The target was a PIN family toxin component of a toxin-antitoxin system from a Chloroflexota bacterium.

Target sequence: MTKFVTAVFDTNILVRLRLAKSKAIRKLWDALLAGEFELITSESILAELDRVLHYPRIFDSNRLSDESVAEFIDTLRRKAVLIEELYEVWRVDEDETDNMFLAAALETYADYLVSEDKHLRAIKYYHGVQIVGLAQFQKEIGL

Starting minibinder: MESEEELKRLLEVFKSLDFEGRRGSIYNIVLLIVKAGHSPEEYLKYFNPEQQEVYKFYYEKLKKKKEEMQ

A model of the two together, with the target as the first chain:
Amino acid sequence: MTKFVTAVFDTNILVRLRLAKSKAIRKLWDALLAGEFELITSESILAELDRVLHYPRIFDSNRLSDESVAEFIDTLRRKAVLIEELYEVWRVDEDETDNMFLAAALETYADYLVSEDKHLRAIKYYHGVQIVGLAQFQKEIGL
Amino acid sequence: MESEEELKRLLEVFKSLDFEGRRGSIYNIVLLIVKAGHSPEEYLKYFNPEQQEVYKFYYEKLKKKKEEMQ
Repeated sequence: MTKFVTAVFDTNILVRLRLAKSKAIRKLWDALLAGEFELITSESILAELDRVLHYPRIFDSNRLSDESVAEFIDTLRRKAVLIEELYEVWRVDEDETDNMFLAAALETYADYLVSEDKHLRAIKYYHGVQIVGLAQFQKEIGL
Repeated sequence: MESEEELKRLLEVFKSLDFEGRRGSIYNIVLLIVKAGHSPEEYLKYFNPEQQEVYKFYYEKLKKKKEEMQ
């Protein structure tokens, strides 16, 4: 059932997956690897993730390496549905990155956009996309 | 040079992928078929029987979502 659920994750969620600091996040990662849902992403989203993982507060504090970041991003390329098109979504104010995630979800008819961003969360539902936080998404896929 | 050319490109990439990559690629192929309004039967020949089950399931799901968004 849940293995056909589709979701776009924002950058913060993807960073959490790389850092794997909680049991809930590690279970979510295992679910992705097992194909229990479909992650949808794009090269633009992965490029932002690469950039954010190299911020000193994240990179140095978690003792990341260029190799470990590249390996993680390559894993996402292999395990996710990689799209090339993005919509401009004018309802999400001022944050191009947030527009990129909603655009990806709209282009792919995704079931969910998973984000803790308050601006995205305030939309709640937009053209067939449910915008939910991490805890709600995990509940929806039976974690 | 739109959906048909991109679809041909995706089918070529599909041939080179392992099983897990091919499943995700089926979604992307079906997405383009639904958006372009192509006949899903036209592309069945690119998939083995097991892959065709995934293909048909994604097609029905995405076709329904497209209709709901209109």

All structures and outcomes here were computed, and none was checked by experiment.

The first variant changed binder lysine 35 to arginine and was predicted to be neutral, so the starting design stayed. Both residues hydrogen-bonded to the backbone of target Glu107. Arginine added a salt bridge to that glutamate but gave up packing against target Tyr109, apparently an even trade.

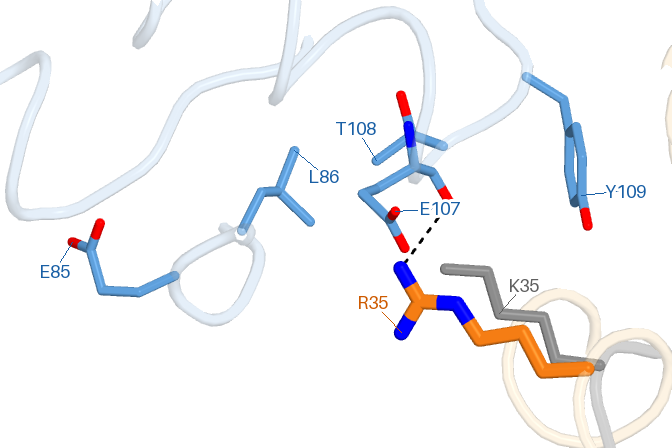
Lysine 35 (gray) to arginine (orange), with target residues in blue, including Glu107 and Tyr109. Dashes in these pictures mark polar contacts in a single prediction; the discussion ignores those that don't recur across predictions.

Swapping binder glutamate 20 to arginine was predicted to be very harmful. Glu20 had only grazed target Lys79, and the variant could not be placed reliably on the target. A positive charge beside that lysine may have been repelled.

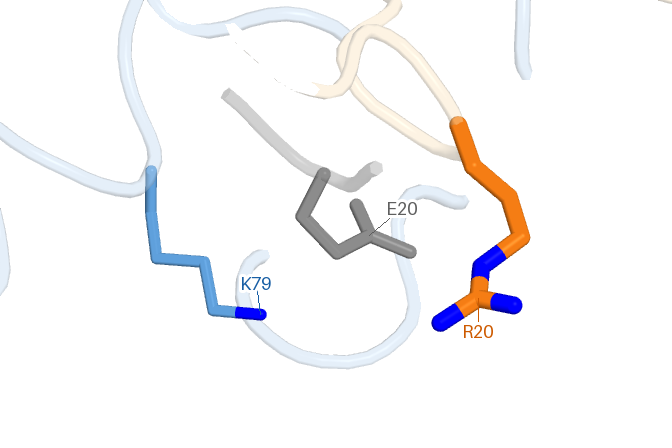
Glutamate 20 to arginine near target Lys79, with the variant overlaid on the earlier pose.

Two binder swaps together, tyrosine 58 to arginine and lysine 66 to histidine, were predicted to be beneficial and gave the best design so far. Arg58 kept the tyrosine's packing against target Phe4 and replaced its hydrogen bond to target Glu38 with a salt bridge. His66 still lay against target Tyr109 and now hydrogen-bonded to it too. Binder Leu10 and Asn28 also gained packing against target Glu84 and Ile83, respectively. Either swap, or both, could have been responsible.

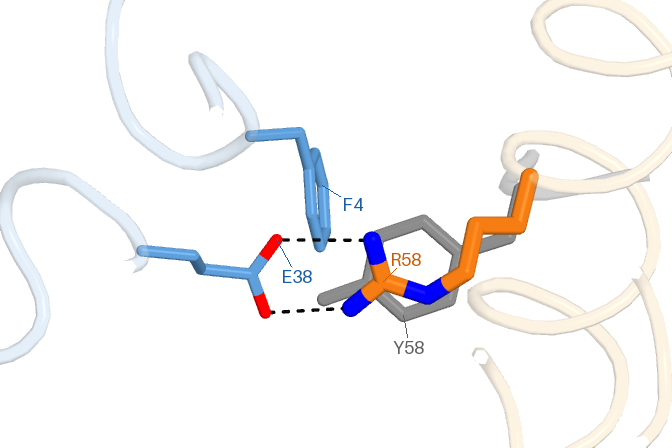
Tyrosine 58 to arginine, with target Phe4 and Glu38.

Changing binder tyrosine 27 to aspartate and leucine 62 to isoleucine was predicted to be strongly deleterious. Tyr27 had covered target Ile40, Val81, Ile83 and Thr108 and hydrogen-bonded to the Thr108 backbone, while Leu62 had rested on target Tyr109. No dependable binding arrangement emerged. A short, charged side chain probably suited that greasy patch poorly, though the swaps were not tested separately.

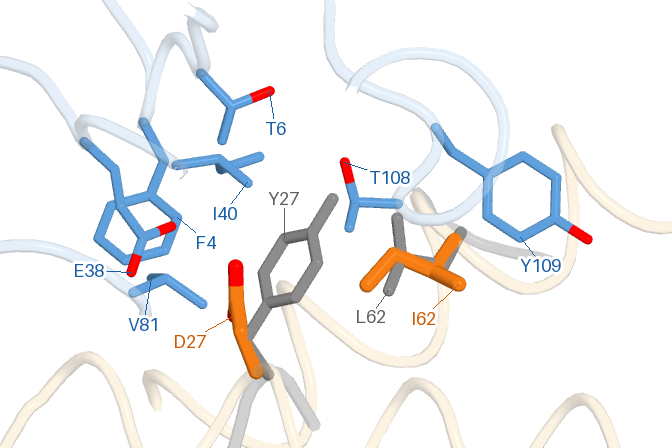
Tyrosine 27 to aspartate and leucine 62 to isoleucine, with target Ile40, Val81, Thr108 and Tyr109.

With leucine 10 changed to alanine, the binder was predicted to bind more weakly. Leucine had leaned on target Glu84, whereas alanine made no lasting contact, and a salt bridge from binder Lys35 to target Glu107 also disappeared. Losing bulk may have loosened the packing around the binder's first helix.

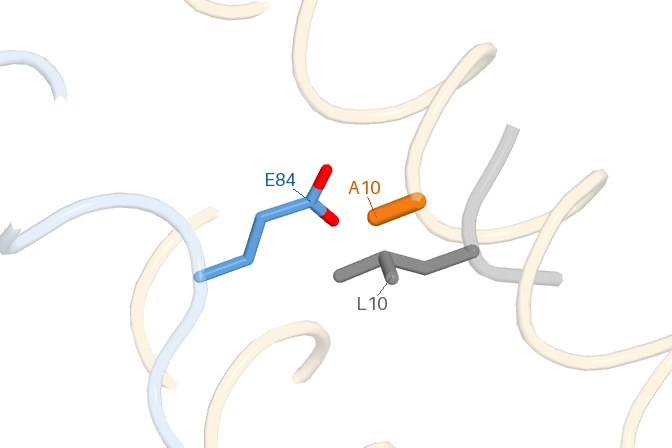
Leucine 10 to alanine, with target Glu84.

The swap of binder leucine 31 to serine was predicted to be harmful. Leucine had packed against target Thr108 and Tyr109; serine kept the Tyr109 contact and hydrogen-bonded to the backbone of target Glu107. Binder Tyr27, Arg58 and Lys65 found new hydrogen bonds, but Tyr27 and Asn28 lost theirs to the target backbone, and binder Arg9 lost its salt bridge to target Glu84. The new polar contacts seemingly could not make up for the losses.

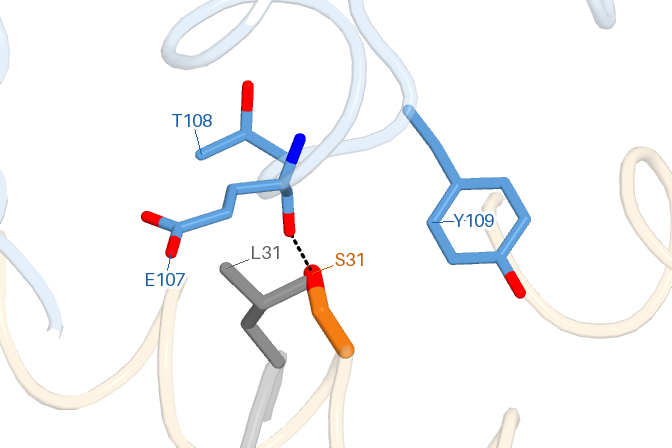
Leucine 31 to serine, with target Glu107, Thr108 and Tyr109.

Changing the same leucine 31 to valine was also predicted to weaken binding. Valine touched target Tyr109, as binder Val34 now did, but missed target Thr108. This suggested that length mattered here as well as hydrophobicity.

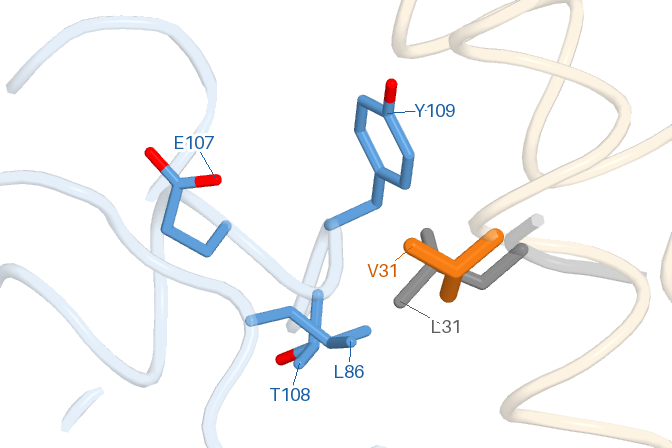
Leucine 31 to valine, with target Leu86, Thr108 and Tyr109.

A variant taking binder leucine 31 to tyrosine was predicted to bind far more weakly. The modelled complex was too uncertain for contacts to be read. The ring may have been too large for the space leucine filled beside target Thr108 and Tyr109. Leucine was retained.

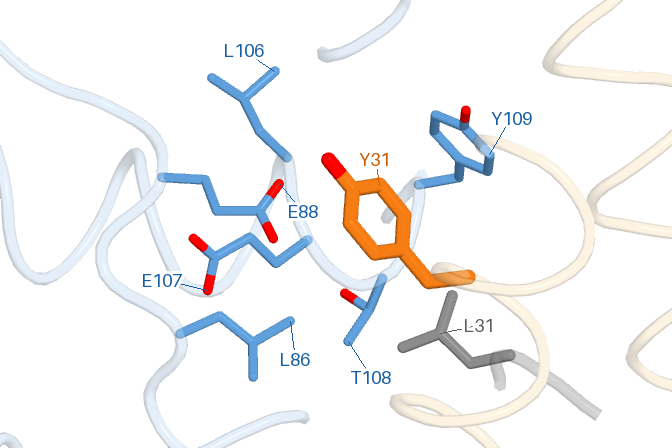
Leucine 31 to tyrosine, with target Leu86, Glu88, Thr108 and Tyr109.

Swapping binder arginine 9 to histidine and leucine 10 to isoleucine was predicted to be harmless, but was not carried forward. Both positions let go of target Glu84, losing a salt bridge and a packing contact, respectively. Those contacts therefore looked dispensable, and the earlier cost of alanine at position 10 may have reflected a need for bulk within the binder itself.

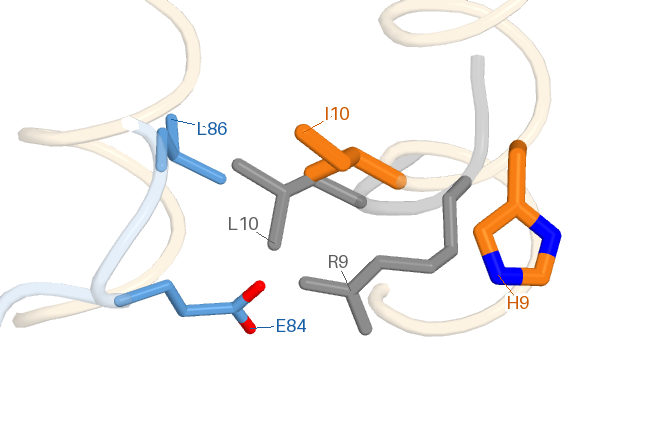
Arginine 9 to histidine and leucine 10 to isoleucine, with target Glu84 and Leu86.

The change of binder lysine 65 to methionine was predicted to be highly deleterious. Lysine had lain along target Tyr109, formed a salt bridge with target Asp111 and hydrogen-bonded to the target backbone at Ala110 and Gly128. Methionine kept only the packing, and the bridge from binder Lys35 to target Glu107 went too. The lysine's charged tip was probably what mattered.

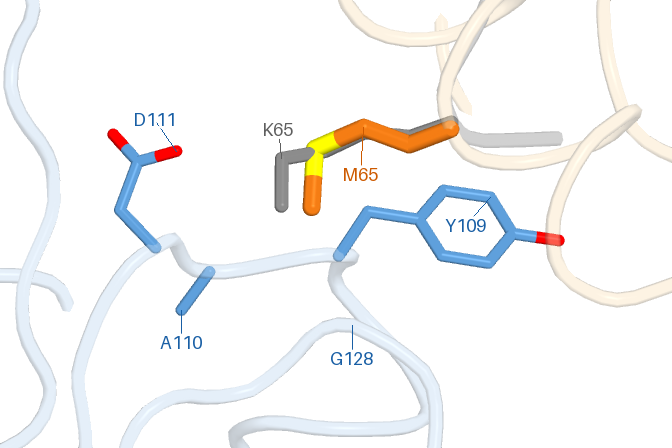
Lysine 65 to methionine, with target Tyr109, Ala110, Asp111 and Gly128.

Swapping binder methionine 69 to arginine was predicted to be helpful, and this variant became the best design so far. Methionine had touched only target Tyr109. Arginine also reached target Leu106 and His127 and hydrogen-bonded to the Leu106 backbone. Its length and polar tip apparently outweighed the loss of packing between binder Leu10 and target Glu84.

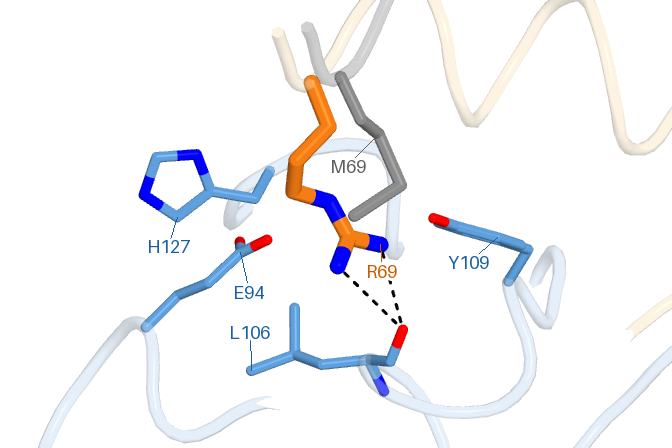
Methionine 69 to arginine, with target Leu106, Tyr109 and His127.

With glycine 24 changed to serine, the binder was predicted to bind more tightly, and the swap was kept. Glycine had scarcely reached target Val81. Serine nestled against target Val81 and Leu82 and hydrogen-bonded to the target backbone at Ala80 and Leu82. Nearby, binder Glu20 gained packing against target Arg78, and binder Arg23 bonded to the backbone of target Arg78 and Ala80. A small hydroxyl side chain seemed well matched to this accessible stretch of backbone.

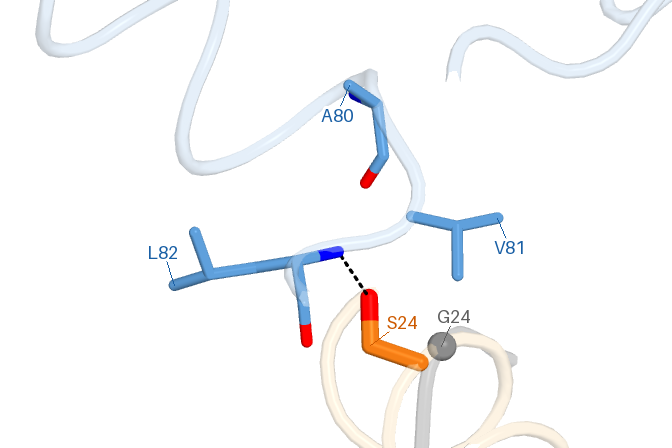
Glycine 24 to serine, with target Ala80, Val81 and Leu82.

Changing binder serine 25 to valine and glutamate 42 to aspartate was predicted to be deleterious. Neither position engaged the target steadily, before or after. Binder Lys35 regained its bridge to target Glu107, but binder Arg23 lost its new backbone bonds and binder Glu6 came off target Leu86. The effect was presumably indirect and could not be assigned to either swap.

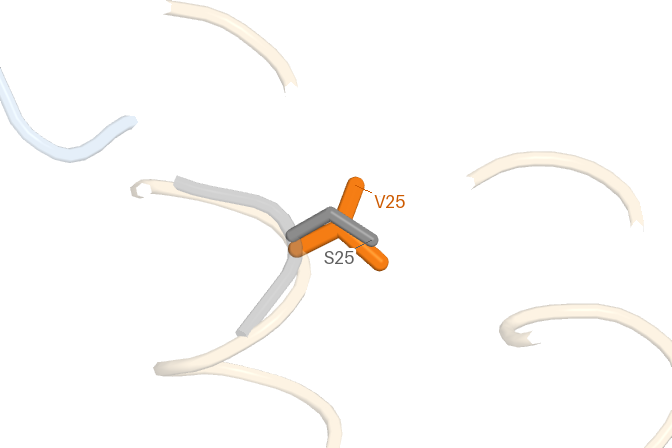
Serine 25 to valine, with no target residue close enough to draw.

The swap of binder lysine 64 to arginine was predicted to be neutral, leaving the best design so far unchanged. Both side chains were positive, and neither held a contact with the target.

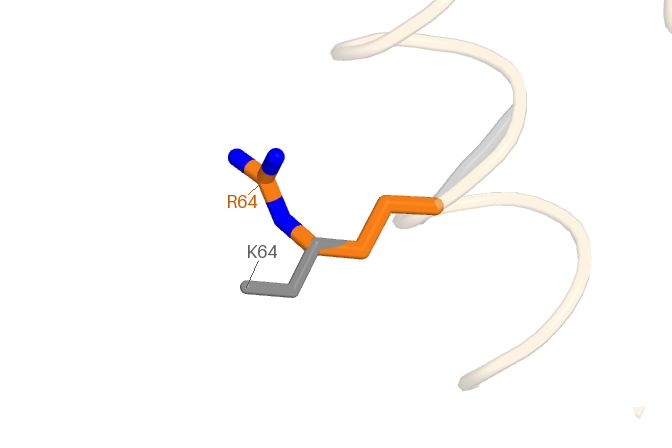
Lysine 64 to arginine, with no target residue nearby.

A variant changing binder lysine 8 to glutamate and tyrosine 27 to phenylalanine was predicted to bind more weakly. Position 8 made no stable target contact either way. Phenylalanine still covered target Ile40, Val81 and Ile83 and packed against target Thr108, but lacked the hydroxyl to bond to its backbone. Binder Leu62 gained packing against target Tyr109, while binder Glu20 lost it with target Lys79. The missing hydrogen bond was a plausible cause, though the charge reversal could have contributed.

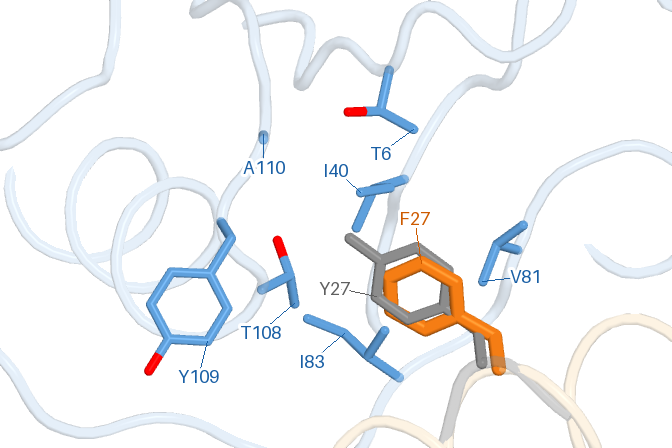
Tyrosine 27 to phenylalanine, with target Ile40, Val81, Ile83 and Thr108.

Swapping aspartate 18 to asparagine, in a binder loop, was predicted to be harmful. Neither residue had a persistent target contact, yet binder Glu6 left target Leu86 and binder Arg23 lost its bonds to the backbone of target Arg78 and Ala80. The contacts did not reveal why.

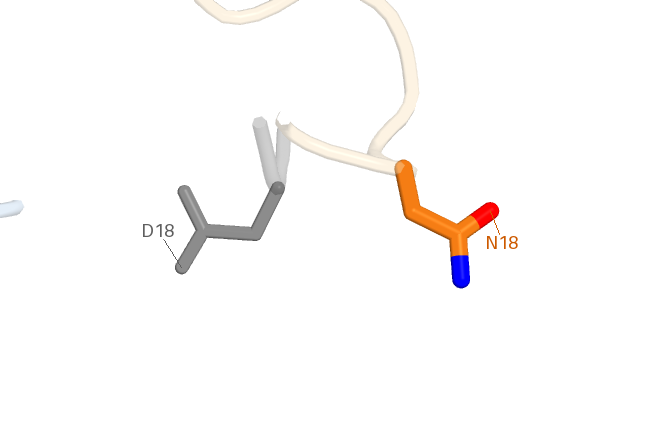
Aspartate 18 to asparagine, with the old binder overlaid on the new pose and no target residue near enough to show.

The best design overall carried glycine 24 to serine, tyrosine 58 to arginine, lysine 66 to histidine and methionine 69 to arginine. It was predicted to bind far more tightly than the start, with a confidently modelled interface.

Final sequence: MESEEELKRLLEVFKSLDFEGRRSSIYNIVLLIVKAGHSPEEYLKYFNPEQQEVYKFRYEKLKKKHEERQ

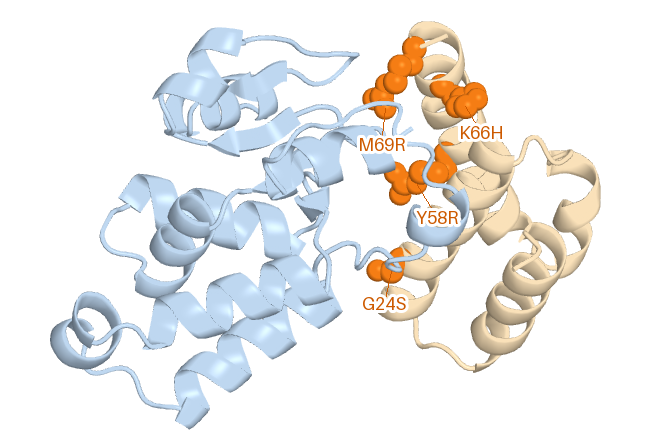
The final complex, with the target pale blue, the binder pale orange and the changed side chains as orange spheres.

The predictions favored an interface carried by the binder's second and fourth helices. On the second, they favored a small hydrogen-bonding residue at 24 against the target backbone at Ala80 and Leu82, tyrosine at 27 over target Ile40, Val81 and Ile83, and a leucine-sized hydrophobe at 31 against target Thr108 and Tyr109. On the fourth, they favored side chains that could both pack and make polar bonds: Lys65 beside target Tyr109 and Asp111, Arg69 reaching target Leu106 and His127, and, tested only as a pair, Arg58 facing target Glu38 with His66 on target Tyr109.

They disfavored arginine at binder position 20, alanine at 10, smaller or much larger residues at 31, and loss of the charge at 65. Both variants that replaced Tyr27 fared worse, although each carried a second swap. Even positions away from the target, such as binder Asp18, were not always free to change.